Scientist: This site on an AraC family transcriptional regulator from Escherichia offers a strand edge with backbone groups to pair, next to a helix that mixes greasy side chains with lysines. How does a minibinder satisfy both?

The target is: MTKTQAKLLIYKANKFMQKLDGIDSFSITLLYDNSSLMRKEFHQTHNIDCLNDRLFLPHPVNINLLISQIVTLSGTAECFRCWLIYEGKVKIVINGNNFTSFAQSIFREQGTYDLTLFFDITRRVIVVCDNEYDIDIYTTTY

The starting binder is: MTRKVTITIDGKSATFEQNADGSIDYDEAQKLYNVLKDYLDGESFAEFILEDFGLPDKDELLRRIQ

The predicted pose of the binder on its target:
């Protein structure tokens, strides 16, 4: 990773996180190509088509229902810890006190419902796919 | 109210407090400098902090990191 790439990734990740609500702390870790364990976990979740637990929500989506389903499937509490991969190159670990406000803010700032969140406490990953006519929610235990 | 932020590059980590508006003060900027000094000279670091974290006084930061 070049110095210019590292600066840009830190800038973008920090600006994204600044826009979000319900967060007490977060960490930004730049991923290198040789971080094989994290890449393996990330690739395993990208093969989500092997999962049996699918849920469909039609558009226009009720955002409170979507967040309720994420909470139920992940097993997360309002005081939460989760992580995500930002732009394929940055691991962001997030601790917060209000998961509902956090999820509302992510969907607001993204403008779409696409989202993958990893919950290490419950060992679950939640994948939300925003399609033309509906939203698919996939879950797996890891 | 502040947020605790950690940045990790090449196994080096800095943990600092970020203000609600996204800014940091001089002491927190110095913690980040210790992670980034191998990537950015002091002038480039000061510009980075001004752009990314809204540092109030570039010249004061440069004095502190020298």
């Amino acid at each position: 990773m070049t110095k210019t790439q590292a600066k840009l990734l830190i800038y973008k990740a920090n600006k994204f996180m600044q826009k979000l609500d319900g967060i007490d702390s977060f960490s930004i870790t730049l991923l290198y190509d040789n971080s094989s364990l994290m890449r393996k976990e990330f690739h395993q979740t990208h093969n989500i088509d092997c999962l049996n637990d699918r849920l469909f929500l039609p558009h226009p989506v009720n955002i409170n229902l979507l967040i309720s389903q994420i909470v139920t499937l992940s097993g997360t509490a309002e005081c939460f810890r989760c992580w995500l991969i930002y732009e394929g190159k940055v691991k962001i670990v997030i601790n917060g006190n209000n998961f509902t406000s956090f999820a509302q803010s992510i969907f607001r700032e993204q403008g779409t419902y696409d989202l993958t969140l990893f919950f290490d406490i419950t060992r679950r990953v939640i994948v939300v796919c925003d399609n033309e006519y509906d939203i698919d929610i996939y879950t797996t235990t890891y | 109210m502040t947020r605790k932020v950690t940045i990790t590059i090449d196994g080096k980590s800095a943990t600092f407090e970020q203000n609600a508006d996204g800014s940091i003060d001089y002491d927190e900027a110095q913690k980040l400098y210790n992670v980034l000094k191998d990537y950015l000279d002091g002038e480039s670091f000061a510009e980075f902090i001004l752009e990314d974290f809204g540092l109030p006084d570039k010249d004061e930061l440069l004095r502190r990191i020298q």

Colleague: Its first strand pairs with the target's Asp24, Phe26, Ile28 and Leu30, while its helices meet the target helix from Lys3 to Lys15. All structures and changes in binding here come from prediction, not measurement. Each candidate is compared with the baseline, the best design so far.

Scientist: What happens with Thr2Ser in the first strand, plus Asp52His and Phe53Tyr in the second helix?

Colleague: That scores far below the baseline. Originally Thr2 grazes the target's Asp24, Asp52 lies against its Tyr11 with a backbone hydrogen bond to Lys15, and Phe53 rests on its Asn14. The variant has no reliable pose, so the cause is unclear.

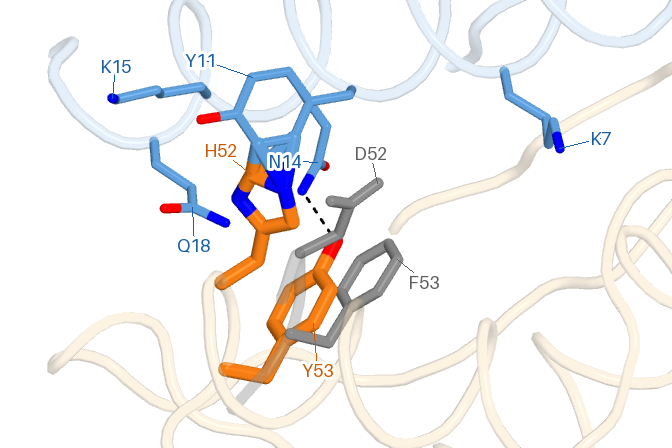
Asp52His and Phe53Tyr near the target's Tyr11, Asn14 and Lys15, with old side chains gray, new ones orange and target residues blue. The close-ups each come from a single predicted structure, whose polar contacts are dashed; the text follows the consensus of the predictions, so the two can differ.

Scientist: And Arg3Lys, Asp52Ile and, in the binder's second strand, Gln18Lys?

Colleague: It is a much poorer predicted binder. Arg3 hydrogen bonds to the target backbone at Met17 and Leu20, whereas lysine reaches Gln18 and Leu20. The binder's position 18 loses its hydrogen bond to the target's Asn14, and Ile52 leaves Tyr11 for Lys15 and Gln18. Contacts form elsewhere, but apparently do not compensate.

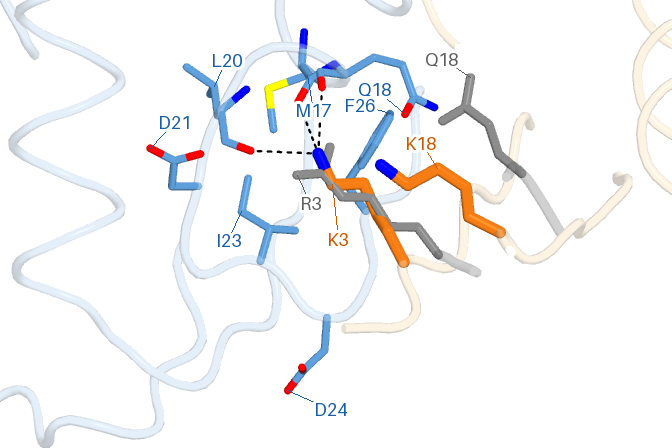
Arg3Lys and Gln18Lys beside the target's Met17, Gln18 and Leu20.

Scientist: How about Asp21Pro in a loop, with Glu51Pro and Asp52Glu in the second helix?

Colleague: By the score it is greatly inferior, and it cannot be placed with confidence. Asp21 has no lasting contact, but Glu51 forms a salt bridge with the target's Lys7. Proline removes that charge and may distort the helix, though the three substitutions cannot be separated.

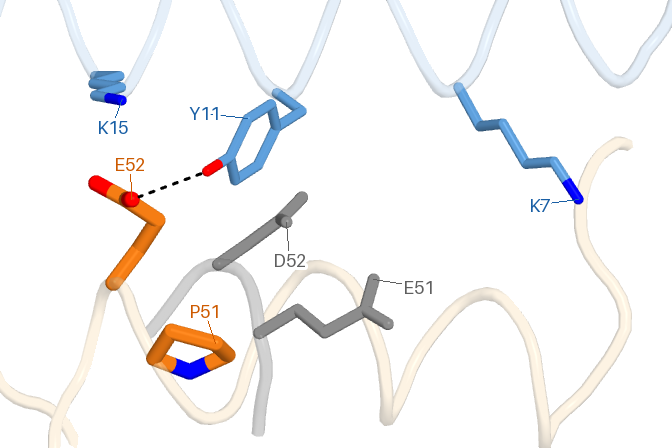
Asp52Glu and Glu51Pro near the target's Lys7, Tyr11 and Lys15.

Scientist: Suppose Asp10Gln, just past the first strand, joins Glu51Tyr and Asp52Asn.

Colleague: The candidate underperforms in silico. Gln10 still touches the target's Tyr32 but lacks the aspartate's hydrogen bond, and Tyr51 trades the Lys7 salt bridge for contact with Tyr11. Asn52 keeps the old contacts and adds a hydrogen bond to Asn14, so the losses at 10 and 51 are likelier causes.

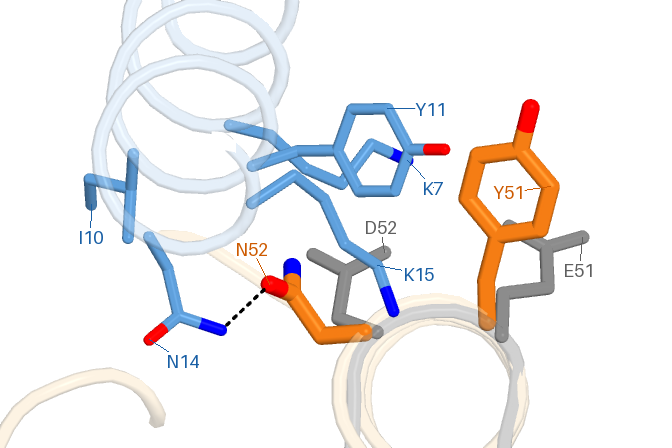
Asp52Asn and Glu51Tyr beside the target's Lys7, Tyr11 and Asn14.

Scientist: What of Tyr39Leu in the first helix, with Phe48Gln and Phe53His in the second?

Colleague: It scores below the baseline. Leu39 gives up tyrosine's contact with the target's Lys3, Gln48 shifts from Lys7 to Tyr11, and His53 hydrogen bonds to the target's Asn14 and Gln18. The binder's Ile7 and Ile9 also leave the target's Ile10, which suggests that new polar bonds do not replace the nonpolar packing.

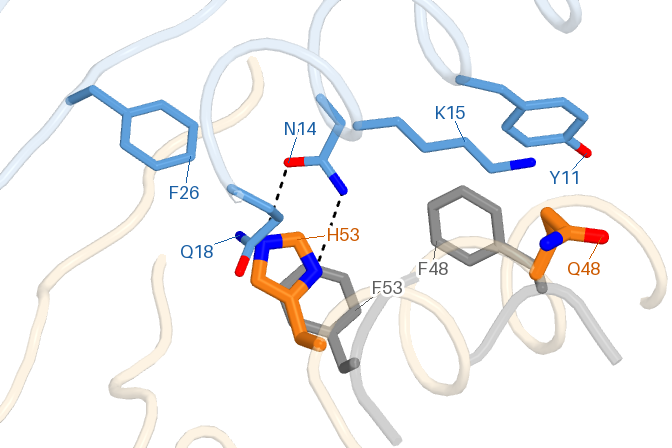
Phe53His and Phe48Gln near the target's Tyr11, Asn14 and Gln18, with the old binder laid onto the new pose.

Scientist: Take Lys4Tyr in the first strand, with Asp52Lys and Phe53Thr.

Colleague: This is a far poorer predicted binder, with no dependable pose. Lys4 pairs with the target's Asp24 and Phe26 through its backbone, which tyrosine could also do. Lysine at 52 might be repelled by the target's Lys15, and threonine offers Asn14 less surface than a ring.

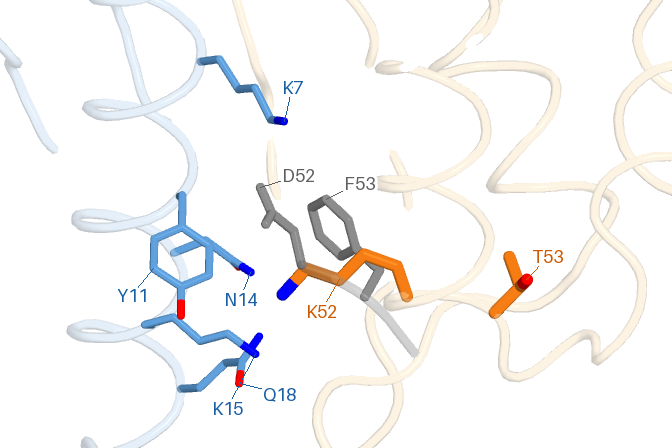
Asp52Lys and Phe53Thr near the target's Tyr11, Asn14 and Lys15, with the variant laid onto the earlier pose.

Scientist: What about Arg3Asn, Lys4Arg and Asp10Ser, around the two ends of the first strand?

Colleague: They underperform heavily in silico, leaving the pose uncertain. Arg4 preserves the charge, but asparagine may be too short for the target backbone that Arg3 reaches, and serine offers the target's Tyr32 less than aspartate does.

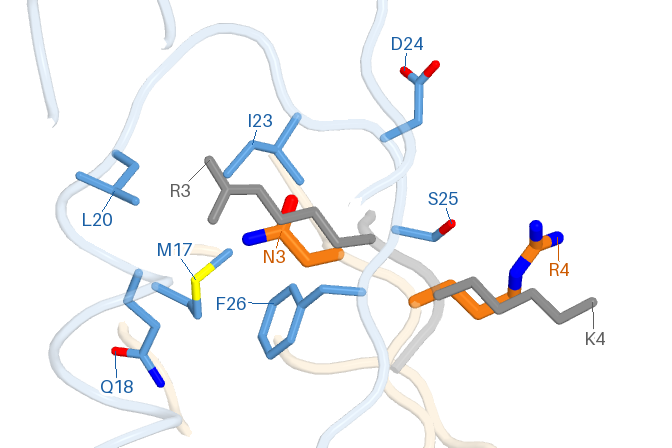
Arg3Asn and Lys4Arg near the target's Met17, Leu20, Asp24 and Phe26.

Scientist: And Thr6Pro alone, in the middle of that strand?

Colleague: It scores far below the baseline. Thr6 lies against the target's Ser27 and makes backbone hydrogen bonds with Phe26 and Ile28. Proline has no amide hydrogen to donate and fits a paired strand badly, which probably explains why no convincing complex emerges.

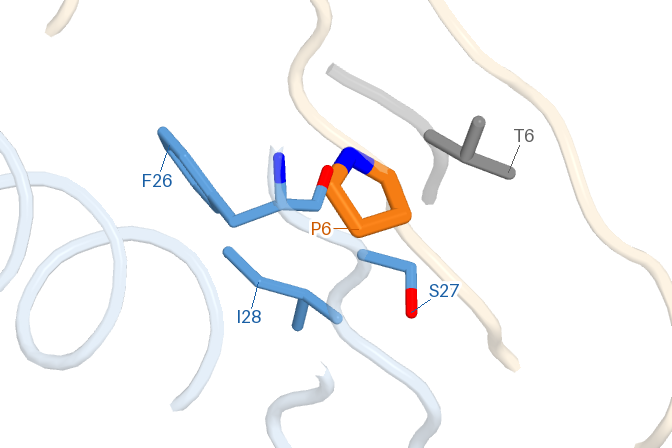
Thr6Pro beside the target's Phe26, Ser27 and Ile28, with the variant laid onto the earlier pose.

Scientist: How do Arg3Gln and Ile7Ala in the strand fare with Asp52Ile?

Colleague: The result is much inferior by the score, and the binder's placement is unresolved. Ile7 covers the target's Ile10, and alanine would remove most of that nonpolar surface. Arg3's charge and Asp52's polarity disappear too, so the blame cannot be assigned.

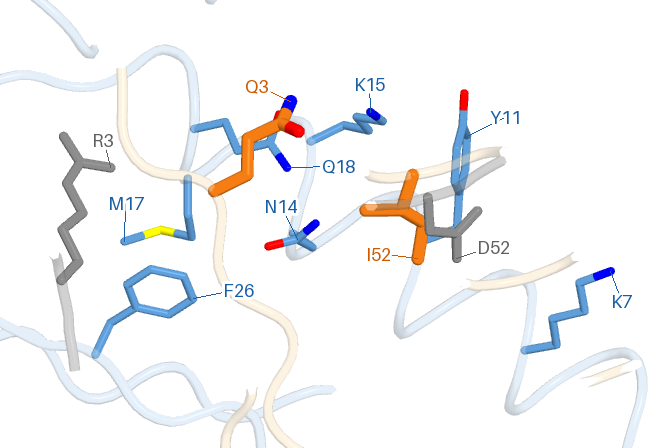
Arg3Gln and Asp52Ile near the target's Tyr11, Lys15 and Met17, with the variant laid onto the earlier pose.

Scientist: Consider Lys4Ser, Ile7Gln and Phe53Gly.

Colleague: That makes a much poorer predicted binder, without a trustworthy pose. Serine could keep the backbone pairing, but glutamine would put a polar group against the target's Ile10. Glycine removes the ring on its Asn14 and may loosen the binder's helix.

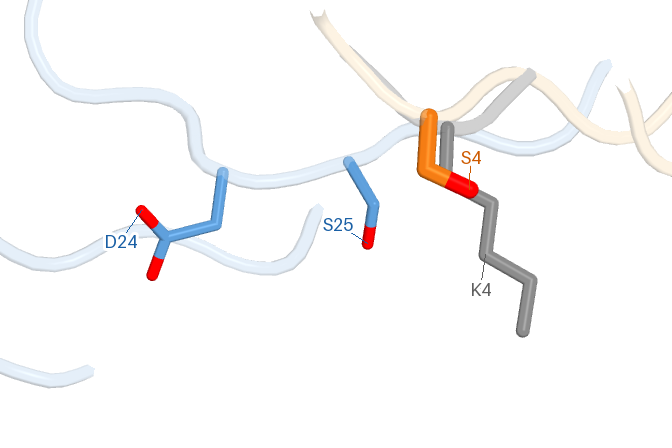
Lys4Ser next to the target's Asp24 and Ser25.

Scientist: What does Tyr39Met do by itself?

Colleague: It outperforms the baseline in silico and is carried forward. Methionine loses tyrosine's contact with the target's Lys3, but the neighboring Leu40 now meets Lys3 and Ala6, and Asp41 meets Lys3. Perhaps the slimmer, flexible side chain lets that loop settle against the target.

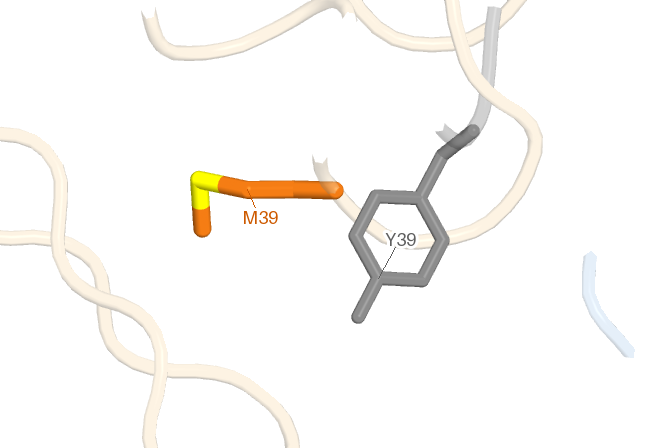
Tyr39Met, with the old binder laid onto the new pose and no target residue near enough to draw.

Scientist: On that baseline, what about Glu28Lys in the first helix, with Asp52His and Phe53Tyr?

Colleague: It scores far below. Position 28 has no stable target contact either way. His52 and Tyr53 keep the packing on the target's Tyr11 and Asn14 and each add a hydrogen bond, so the contacts do not explain the drop. Both candidates with this pair fare badly, though it never appears alone.

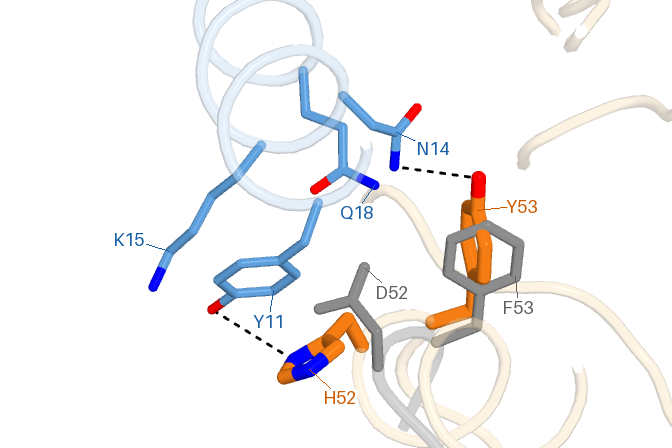
Asp52His and Phe53Tyr beside the target's Tyr11 and Asn14.

Scientist: And Val35Ala in the first helix, Asp41Gly in the following loop, and Asp52His?

Colleague: This candidate is inferior by the score. Position 35 stays off the target, and His52 keeps the Tyr11 contact. Gly41 loses aspartate's contact with the target's Lys3 and salt bridge to Lys7, while Leu40 comes away from Lys3, Ala6 and Lys7. A looser loop is a plausible cause.

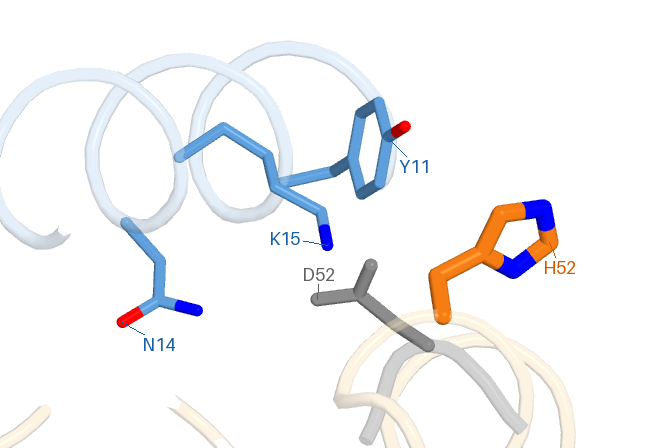
Asp52His near the target's Tyr11, Asn14 and Lys15.

Scientist: What comes of Ser44Glu and Asp52Asn in the second helix, with Pro56Lys in the loop beyond?

Colleague: It is a better predicted binder and becomes the baseline. Ser44 only brushes the target's Lys7, whereas glutamate forms a salt bridge with Lys3. Asn52 stays on Tyr11 and adds a backbone hydrogen bond to Asn14, and position 56 remains out of contact. Met39 now reaches Lys3 and Ala6, and Phe48 reaches Ile10, although Asp41 lets go of both lysines and Leu40 leaves Ala6. The credit belongs to the set.

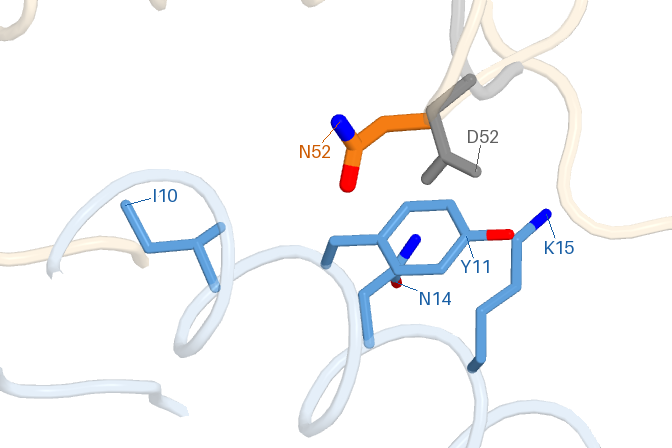
Asp52Asn beside the target's Tyr11 and Asn14.

Scientist: How about Gln18Glu, Met39Ile and Glu51Tyr in the binder?

Colleague: They underperform that baseline by a wide margin in silico. Glu18 keeps the hydrogen bond to the target's Asn14, and Tyr51 packs against Tyr11, which glutamate now only skims. Ile39 exchanges methionine's packing on Lys3 and Ala6 for a backbone hydrogen bond to Lys3. Leu40 also leaves Lys3, and Arg3 leaves Ile23 and Asp24, so lost packing may be responsible.

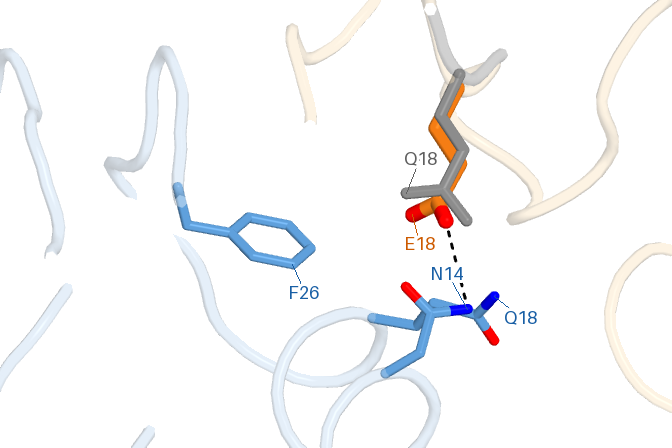
Gln18Glu near the target's Asn14, Gln18 and Phe26.

Scientist: And Asn19His in the second strand, with Leu32Ile and Asn34Glu in the first helix?

Colleague: This scores above the baseline and is kept. None of these positions holds a target contact before or after, so the interface offers no explanation. An effect on the binder's own fold is possible.

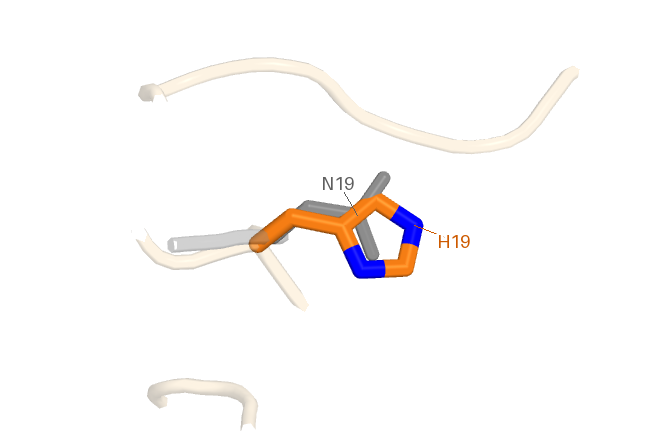
Asn19His, with no target residue near enough to draw.

Scientist: Which design comes out best overall?

Colleague: That one, combining Asn19His, Leu32Ile, Asn34Glu, Tyr39Met, Ser44Glu, Asp52Asn and Pro56Lys. It scores far above the start, with a confidently predicted interface.

Its sequence is: MTRKVTITIDGKSATFEQHADGSIDYDEAQKIYEVLKDMLDGEEFAEFILENFGLKDKDELLRRIQ

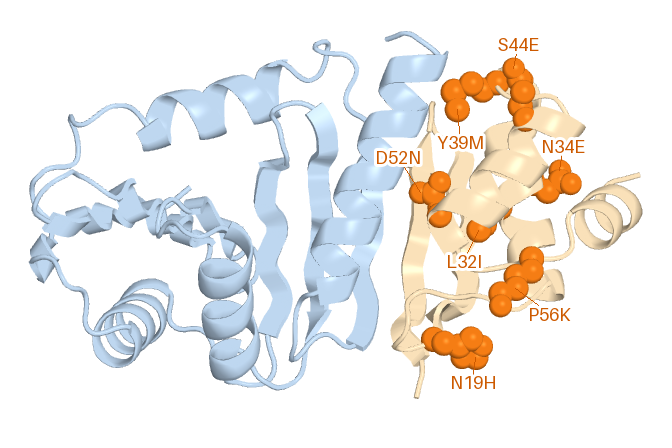
The final complex, with the target pale blue, the binder pale orange and side chains that differ from the start as orange spheres.

Scientist: So what does this target want from a binder?

Colleague: The predictions favor an intact strand, pairing through binder positions 4, 6 and 8. Along it, long, charged Arg3 reaches the target backbone at Met17 and Leu20, nonpolar Val5, Ile7 and Ile9 cover the target's Phe26, Ile10 and Leu30, and Asp10 meets its Tyr32.

Against the target helix, they favor flexible Met39 and nonpolar Leu40 around Lys3, Ala6 and Lys7, with acidic Glu44 opposite Lys3. The binder's aromatic Phe48 covers Lys7 and Ile10, its small, polar Asn52 sits on Tyr11, and its Phe53 and Gln18 meet Asn14.

The clearest thing to avoid is proline in the paired strand. The predictions also disfavor replacing Arg3, Ile7 or Phe53, or putting histidine, lysine or isoleucine at 52, though that evidence comes only from combined substitutions. Extra hydrogen bonds alone do not ensure a better predicted binder, especially when packing is lost.